# Side-chain preferences of a minibinder against UPF0102 protein DRP46_12710

The binder covered a patch of strands, with adjoining loops and the end of a helix, on UPF0102 protein DRP46_12710 from a candidate division Zixibacteria bacterium. The surface mixed exposed backbone, nonpolar side chains and charged groups. All structures and outcomes described here were computed, and none has been confirmed by experiment.

Target sequence: MFKLPSKKPEDTRHKGRSYEQQAESYLISKGYTILERNWQASHKEIDLIAQKDDTITFVEVKGARSSKFGHPAEKVDRRKQMNLVAAAERYISENGLHGYDFQIDLITIFKGRLEHYPNAFECAD

Starting binder: SEEERIRELAKDLLEYLKEMFKNGNVKTIAEVAKELKKKYGLSDEQRKAVFQLLPAIVKALRAAGGDKEEIISLIASEEFLEAILEAFEKIFSQ

Predicted complex (target, then binder):
Amino acid sequence: MFKLPSKKPEDTRHKGRSYEQQAESYLISKGYTILERNWQASHKEIDLIAQKDDTITFVEVKGARSSKFGHPAEKVDRRKQMNLVAAAERYISENGLHGYDFQIDLITIFKGRLEHYPNAFECAD
Amino acid sequence: SEEERIRELAKDLLEYLKEMFKNGNVKTIAEVAKELKKKYGLSDEQRKAVFQLLPAIVKALRAAGGDKEEIISLIASEEFLEAILEAFEKIFSQ
């Protein structure tokens, strides 16, 4: 006896949404307005740029399915931080955003759980 | 005329705002500003001004309170269109 696929939803493979898409949906649900997706200029890139109130938030999105390198939020990469700051400064200049506050956030998606770390790329205290 | 062009631009912006509150952020603010620049022949300074104006409008709409339908009704009002046109006057007076 065989069963054919029937009128089940087209698929449940909405897991095909990228980590960036999941981060975007989260930010929208928290009242952010999305300014840019995957912004690139020369060798600079920023995964998401969003705004809430008077703050422009530059977001790095990191996903992981295993703990091979530990939790994504546990690594601090000074070179990555410097690159993100430089990219943010260029974006601010290109769009005349000097009157806003700025911060660089991390969103991790690890084992299906999304966590948001505001100001994850500050100078060390 | 210039006035008609600016009014059409404002109406396109209002449609984007309605879609955003109905369906979420289908387009980013940068995408909208870029499309308006292309469609209406804006200078880069005018594009930047529109880019900066849009988040301020969204913030004001969210702060107004009310549910999705109330916000969409506000966007559709003549009062709101006139407010947008007033903001555009500063952008296009150059």

In the 94-residue starting binder, a loop and the beginning of helix 2 lay along target Thr33 to Arg37, while helix 3 ran from target Asn95 and Leu97 toward Gln51 and Asp54. Each new design was made from, and compared with, the best so far, called the working design.

## The strand edge and its flanks

The first design changed binder threonine 28 to glutamate and valine 58 to serine. Thr28 had packed along target Ile34 to Arg37 and hydrogen-bonded to the Leu35 backbone, while Val58 only grazed target Thr33. Against the starting binder, the pair was predicted to be far worse, and no reliable complex emerged. A charge near target Glu36 may have been unfavorable, but the mutations could not be separated.

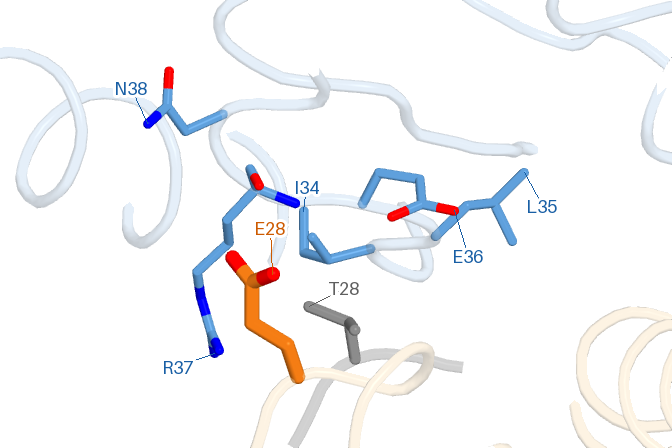
Threonine 28 to glutamate, laid onto the earlier pose, with the old side chain gray, the new one orange and target Ile34 to Asn38 blue. Dashes in these pictures mark polar contacts in a single prediction; the text goes by what most predictions agree on, which may be fewer bonds.

Next, binder glutamate 31 was changed to aspartate and proline 55 to glutamate. Glu31 had formed a salt bridge with target Arg37, and Pro55 had rested on target Gln51. The computed verdict was a large loss, with the binder's placement uncertain. Either a shortened reach to the arginine or a new charge near target Leu35 could have been responsible.

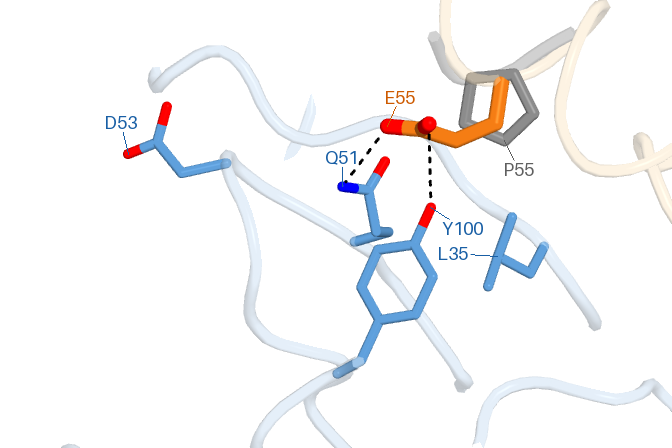
Proline 55 to glutamate, with target Leu35, Gln51, Asp53 and Tyr100.

Binder threonine 28 to asparagine was combined with arginine 62 to lysine. Besides the strand contacts of Thr28, this affected Arg62's hydrogen bonds to target Thr33 and the Gly31 backbone. Severe impairment of binding was predicted, again without a dependable structure. Both mutations kept polarity but altered hydrogen-bonding geometry, and either might have mattered.

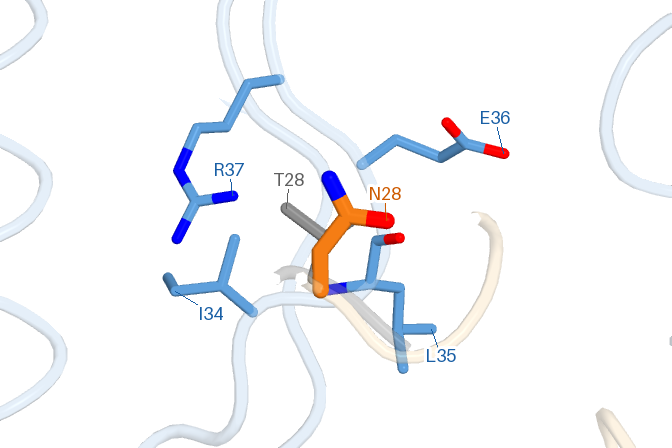
Threonine 28 to asparagine, with target Ile34 to Arg37.

Another design changed binder lysine 27 to alanine and arginine 47 to glycine. Lys27 had brushed target Arg37, and Arg47 had hydrogen-bonded to target Asn95. It was predicted to be better and became the working design. Gly47 made no stable contact, but binder Ala27 and Glu35 packed on target Pro5, and binder Lys39 on target Phe2. Removing a positive charge near Arg37 or accommodating the target's N-terminal tail may have helped, though neither mutation was tested alone.

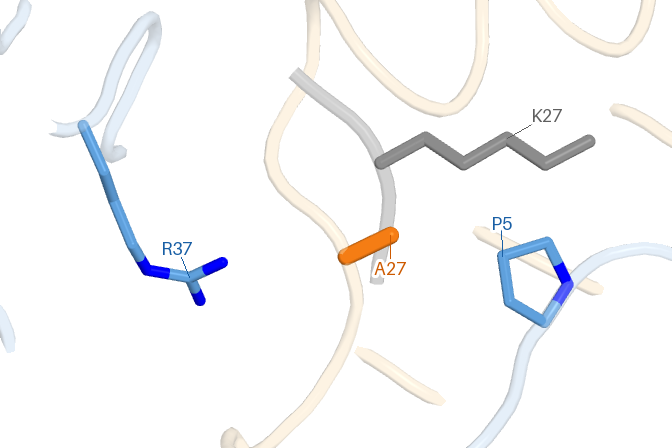
Lysine 27 to alanine, with target Pro5 and Arg37.

Binder threonine 28, still bonded to the backbone of target Leu35, was then changed to aspartate alone. The modelled result was a heavy loss, with no credible docking. Together with the glutamate and asparagine designs, this suggested that the strand edge required threonine's compact combination of hydroxyl and methyl groups.

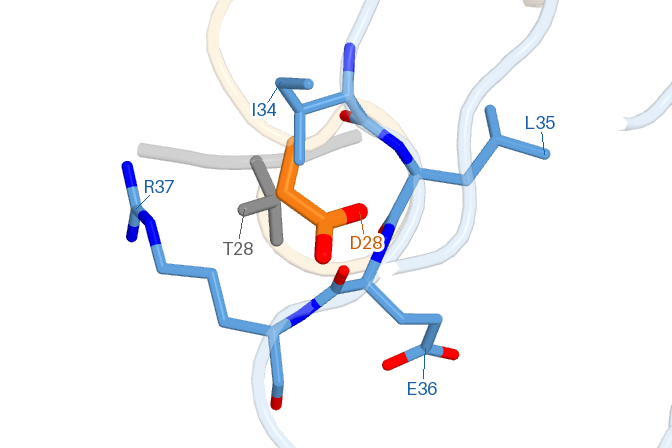
Threonine 28 to aspartate, laid onto the earlier pose beside target Ile34 to Arg37.

## Helix 3 and the surrounding scaffold

Binder proline 55, which lay against target Gln51, was mutated to leucine. No net effect on binding was predicted, and proline was retained. Leu55 reached target Leu35, Leu97 and Tyr100 as well as Gln51, to which its backbone hydrogen-bonded. The site apparently had room for a larger nonpolar group without rewarding it.

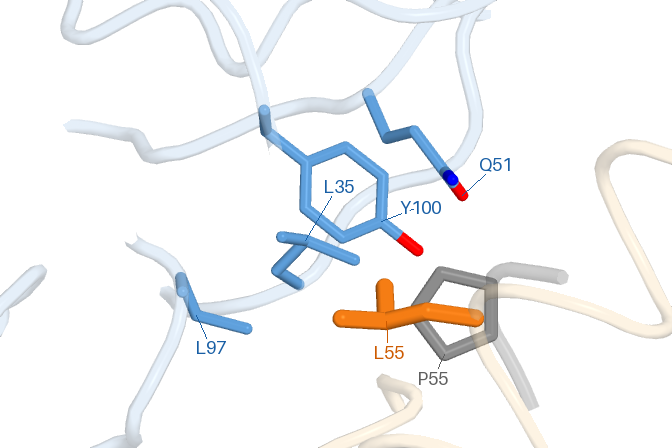
Proline 55 to leucine, with target Leu35, Gln51, Leu97 and Tyr100.

Binder proline 55 to valine was then paired with valine 58 to threonine; the old residues had packed on target Gln51 and Thr33, respectively. The pair was computed to improve on the working design and replaced it. Val55 packed on target Leu35 and Tyr100, Thr58 lightly touched target Thr33 and Gln51, and binder Asn25 gained contact with target Ile28 and Ile34. Valine plausibly suited its nonpolar neighbors, although the credit could not be divided.

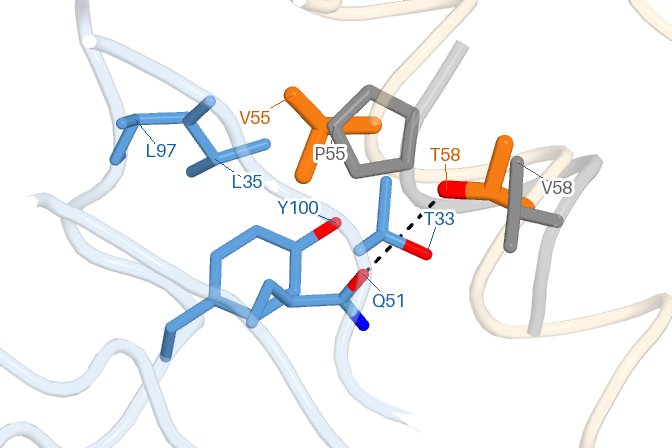
Proline 55 to valine and valine 58 to threonine, with target Thr33, Leu35, Gln51, Leu97 and Tyr100.

Binder leucine 13 to methionine, in helix 1, and serine 43 to threonine, in a loop, altered residues with no persistent target contact. The predicted verdict was neutral, and neither was kept. Both new residues stayed off the interface, which probably explained the result, although binder Asn25 lost its packing on target Ile28 and Ile34.

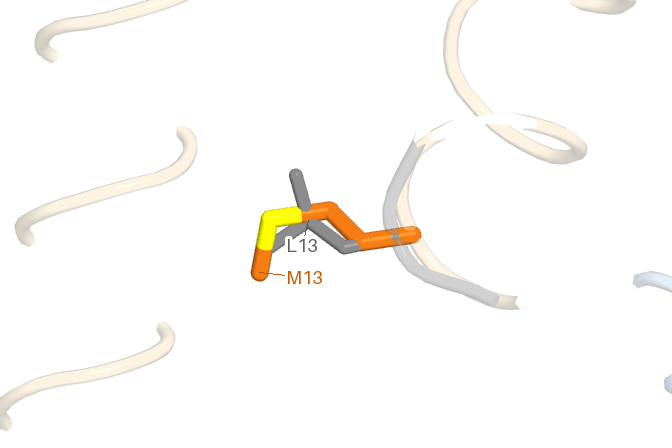
Leucine 13 to methionine, with no target residue close enough to be drawn.

Binder valine 55, seated on target Leu35 and Tyr100, was changed to serine. Predicted binding was greatly impaired. Ser55 hydrogen-bonded to target Gln51 and Tyr100 but no longer packed on Leu35. Since proline, leucine and valine had all been accommodated, the position seemed to need nonpolar bulk, for which hydrogen bonds were a poor substitute.

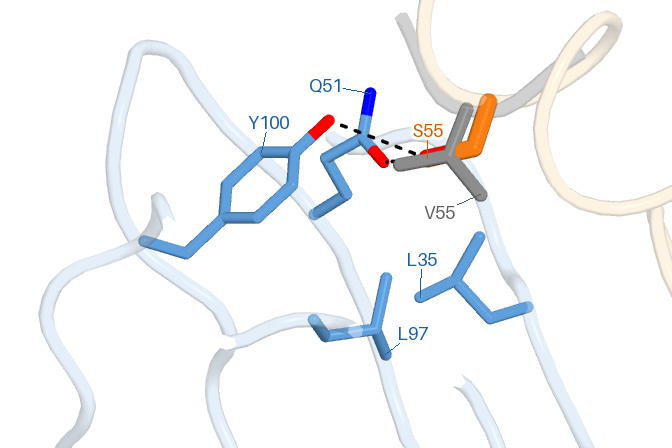
Valine 55 to serine, with target Leu35, Gln51, Leu97 and Tyr100.

## The strand pairing and the ends of the helix 3 face

Binder valine 26 to tryptophan was tested with isoleucine 29 to glutamate. The backbone of Val26 had bonded to target Arg37; Ile29 had paired with the target Ile34 backbone and packed on Thr33 and Leu35. This design was predicted to be far worse than the working design and yielded no trustworthy complex. Burying a carboxylate against Leu35 was a plausible cause, but the bulky tryptophan could not be excluded.

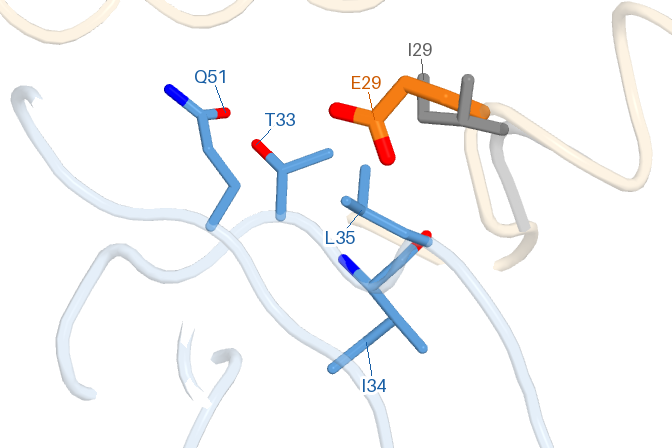
Isoleucine 29 to glutamate, laid onto the earlier pose beside target Thr33, Ile34, Leu35 and Gln51.

Binder arginine 62, hydrogen-bonded to target Thr33, was mutated to leucine. The calculation returned a large loss. Leu62 only skimmed target Gly31, Lys52 and Asp53, and although binder Thr58 gained packing, binder Phe51, Val55 and Lys59 each lost some. A long hydrogen-bond donor probably held this end of helix 3 in place.

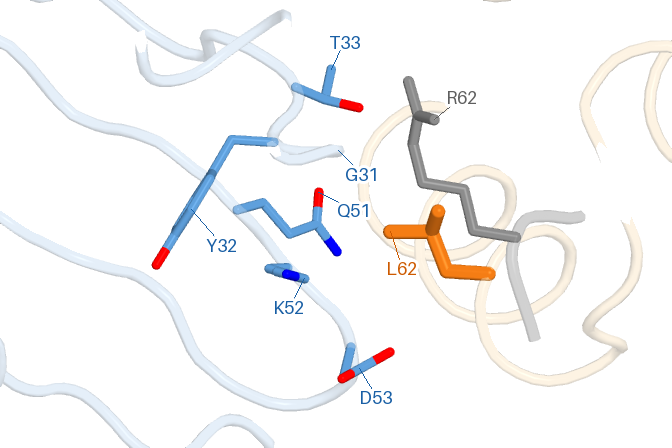
Arginine 62 to leucine, with target Gly31 to Thr33 and Gln51 to Asp53.

Binder phenylalanine 51, which covered target Asn95 and Leu97, was changed to asparagine. A severe weakening of binding was predicted, and the complex could not be modelled with confidence. A small polar amide presumably could not replace the nonpolar surface facing Leu97.

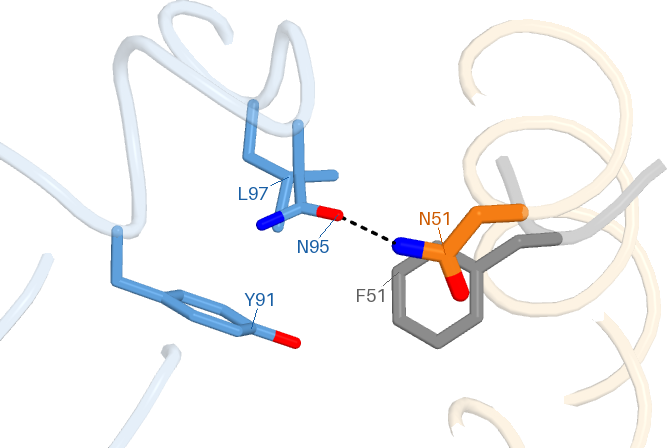
Phenylalanine 51 to asparagine, with target Tyr91, Asn95 and Leu97.

The neighboring binder glutamine 52, hydrogen-bonded to the backbone of target Asn95, was mutated to methionine. It was predicted to be worse than the working design. Met52 packed on target Leu97, while binder Phe51 lost that contact and binder Lys48 and Val55 lost theirs with target Asn95 and Leu35. Methionine may have disturbed the packing of its neighbors.

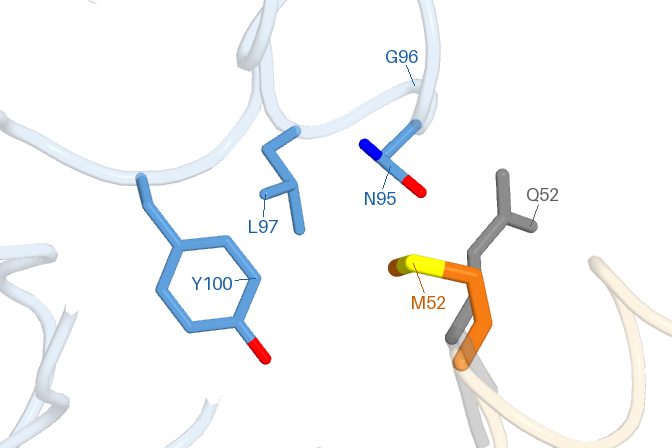
Glutamine 52 to methionine, with target Asn95, Gly96, Leu97 and Tyr100.

Binder glutamine 52 to serine came with aspartate 12 to tryptophan. Gln52 had bonded to target Asn95, whereas Asp12 had no lasting contact. The computed outcome was neutral, and the pair was set aside. Ser52 merely grazed target Asn95 and Gly96, and Trp12 packed on target Phe2. Either the glutamine's hydrogen bond was dispensable or the tryptophan compensated for its loss.

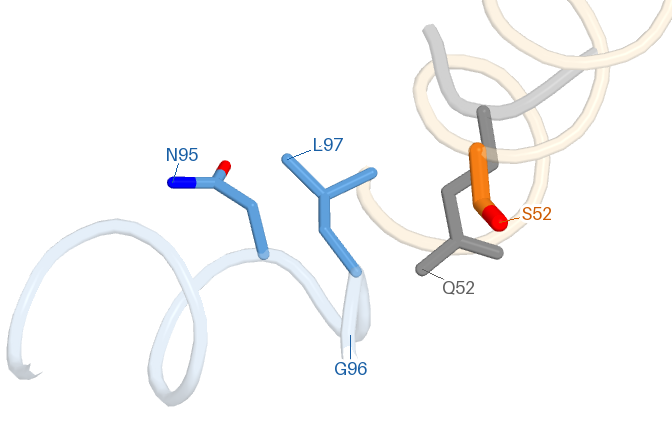
Glutamine 52 to serine, with target Asn95, Gly96 and Leu97.

Binder glutamate 19, which lacked a regular contact, was changed to aspartate, and phenylalanine 51, on target Asn95 and Leu97, to isoleucine. Predicted binding was essentially unchanged, so neither was adopted. Asp19 stayed clear of the target, Ile51 made only slight contact with target Asn95, and binder Met20 reached target Thr33. Set beside the asparagine design, this suggested that nonpolar character mattered more at position 51 than an aromatic ring.

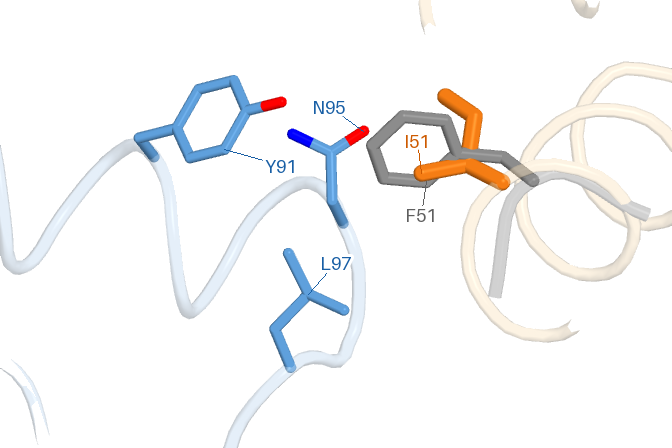
Phenylalanine 51 to isoleucine, with target Tyr91, Asn95 and Leu97.

## The binder's loop and the target's N-terminal tail

Binder valine 26, whose backbone bonded to target Arg37, was mutated to threonine. The design was predicted to be better and was carried forward. The backbone bond persisted, binder Thr58 packed on target Thr33, and binder Asn25 and Val55 lost packing on target Ile34 and Leu35. These contacts did not explain the improvement; a polar residue of similar shape may simply have suited the loop.

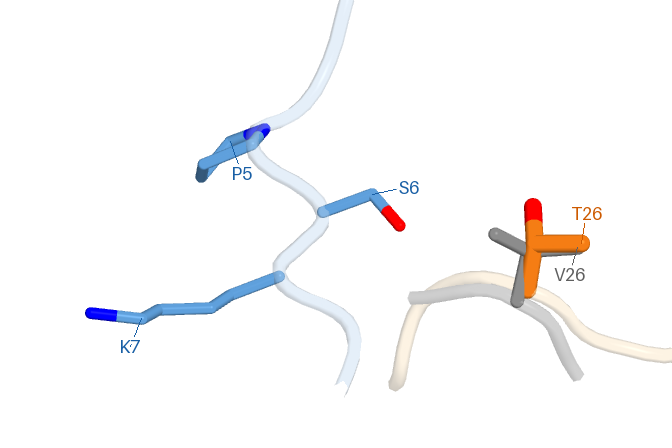
Valine 26 to threonine, with target Pro5, Ser6 and Lys7.

Binder asparagine 25, by then only lightly touching target Ile28, Thr33 and Ile34, was changed to glutamine. The modelled verdict was a gain, giving a new working design. Gln25 packed on target Ile34 and hydrogen-bonded to its backbone, and binder Val55 regained target Leu35. The extra methylene probably brought the amide within reach of the strand.

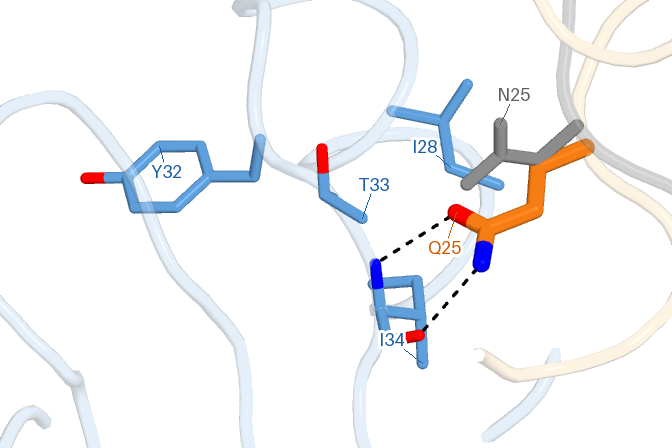
Asparagine 25 to glutamine, with target Ile28, Tyr32, Thr33 and Ile34.

Binder aspartate 12, which now packed on target Phe2, was mutated to asparagine. Little effect on binding was predicted, and aspartate remained. Asn12 lost the contact, and binder Glu19 and Val32 parted from target Leu4 and Pro5, suggesting that these tail contacts contributed little.

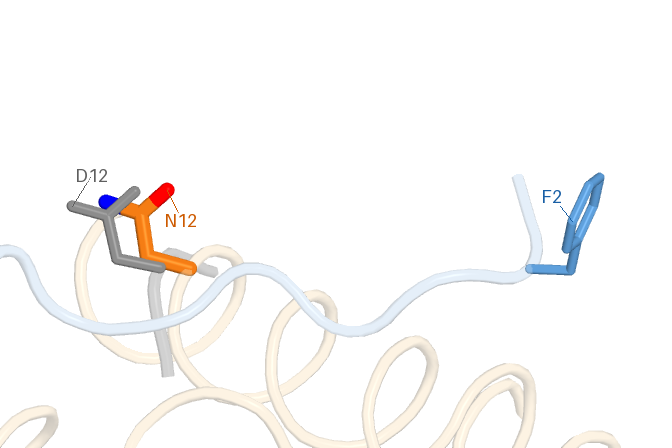
Aspartate 12 to asparagine, with target Phe2.

Binder alanine 27 to asparagine was combined with leucine 36 to isoleucine; the old residues had packed on target Pro5 and Phe2, respectively. The pair was predicted to be equivalent to the working design and was not kept. Asn27 just brushed target Arg37, and Ile36 had no consistent contact. Again, packing on the tail appeared expendable.

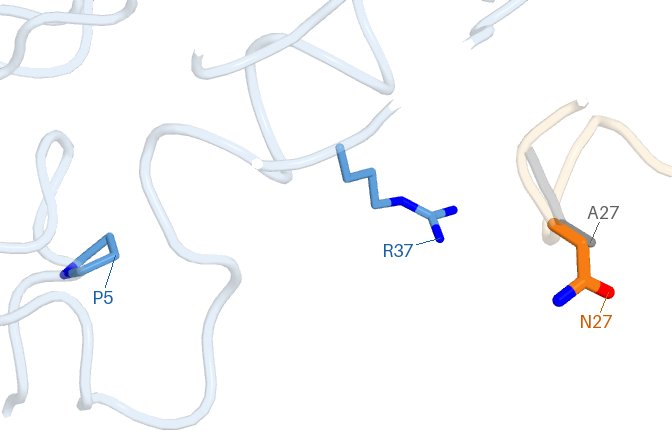
Alanine 27 to asparagine, with target Pro5 and Arg37.

## What the target favored

The best design carried six mutations: asparagine 25 to glutamine, valine 26 to threonine, lysine 27 to alanine, arginine 47 to glycine, proline 55 to valine and valine 58 to threonine. It was predicted to be far better than the starting binder, and its interface was modelled with confidence.

Best design: SEEERIRELAKDLLEYLKEMFKNGQTATIAEVAKELKKKYGLSDEQGKAVFQLLVAITKALRAAGGDKEEIISLIASEEFLEAILEAFEKIFSQ

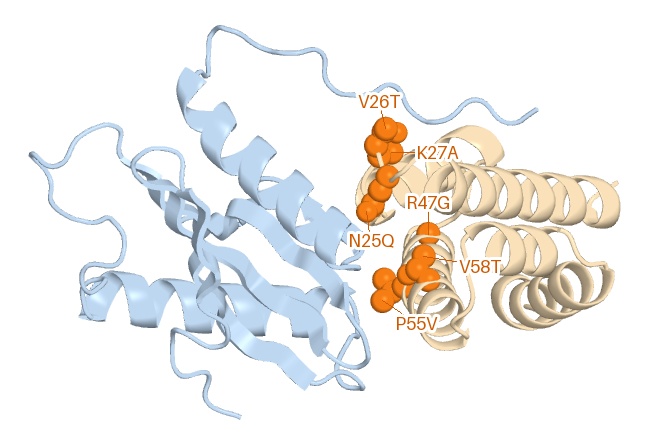
The whole complex, with the target pale blue, the binder pale orange and side chains differing from the start as orange spheres.

The predictions favored a binder anchored on target Thr33 to Arg37. Binder Thr28 was central, supported by the backbone pairing of Ile29 and Ala30, with glutamine preferred at 25 and threonine at 26. Binder Glu31 kept its salt bridge to target Arg37, though neither it nor Ile29 was varied alone. On helix 3, the predictions favored nonpolar residues at 51 and 55, facing target Leu97, Leu35 and Tyr100, and arginine at 62 to bond with target Thr33. Contacts with the target's tail seemed optional. The computed outcomes argued against replacing binder Thr28, especially with an acid, against small polar residues at 51 or 55, and against methionine at 52 or leucine at 62.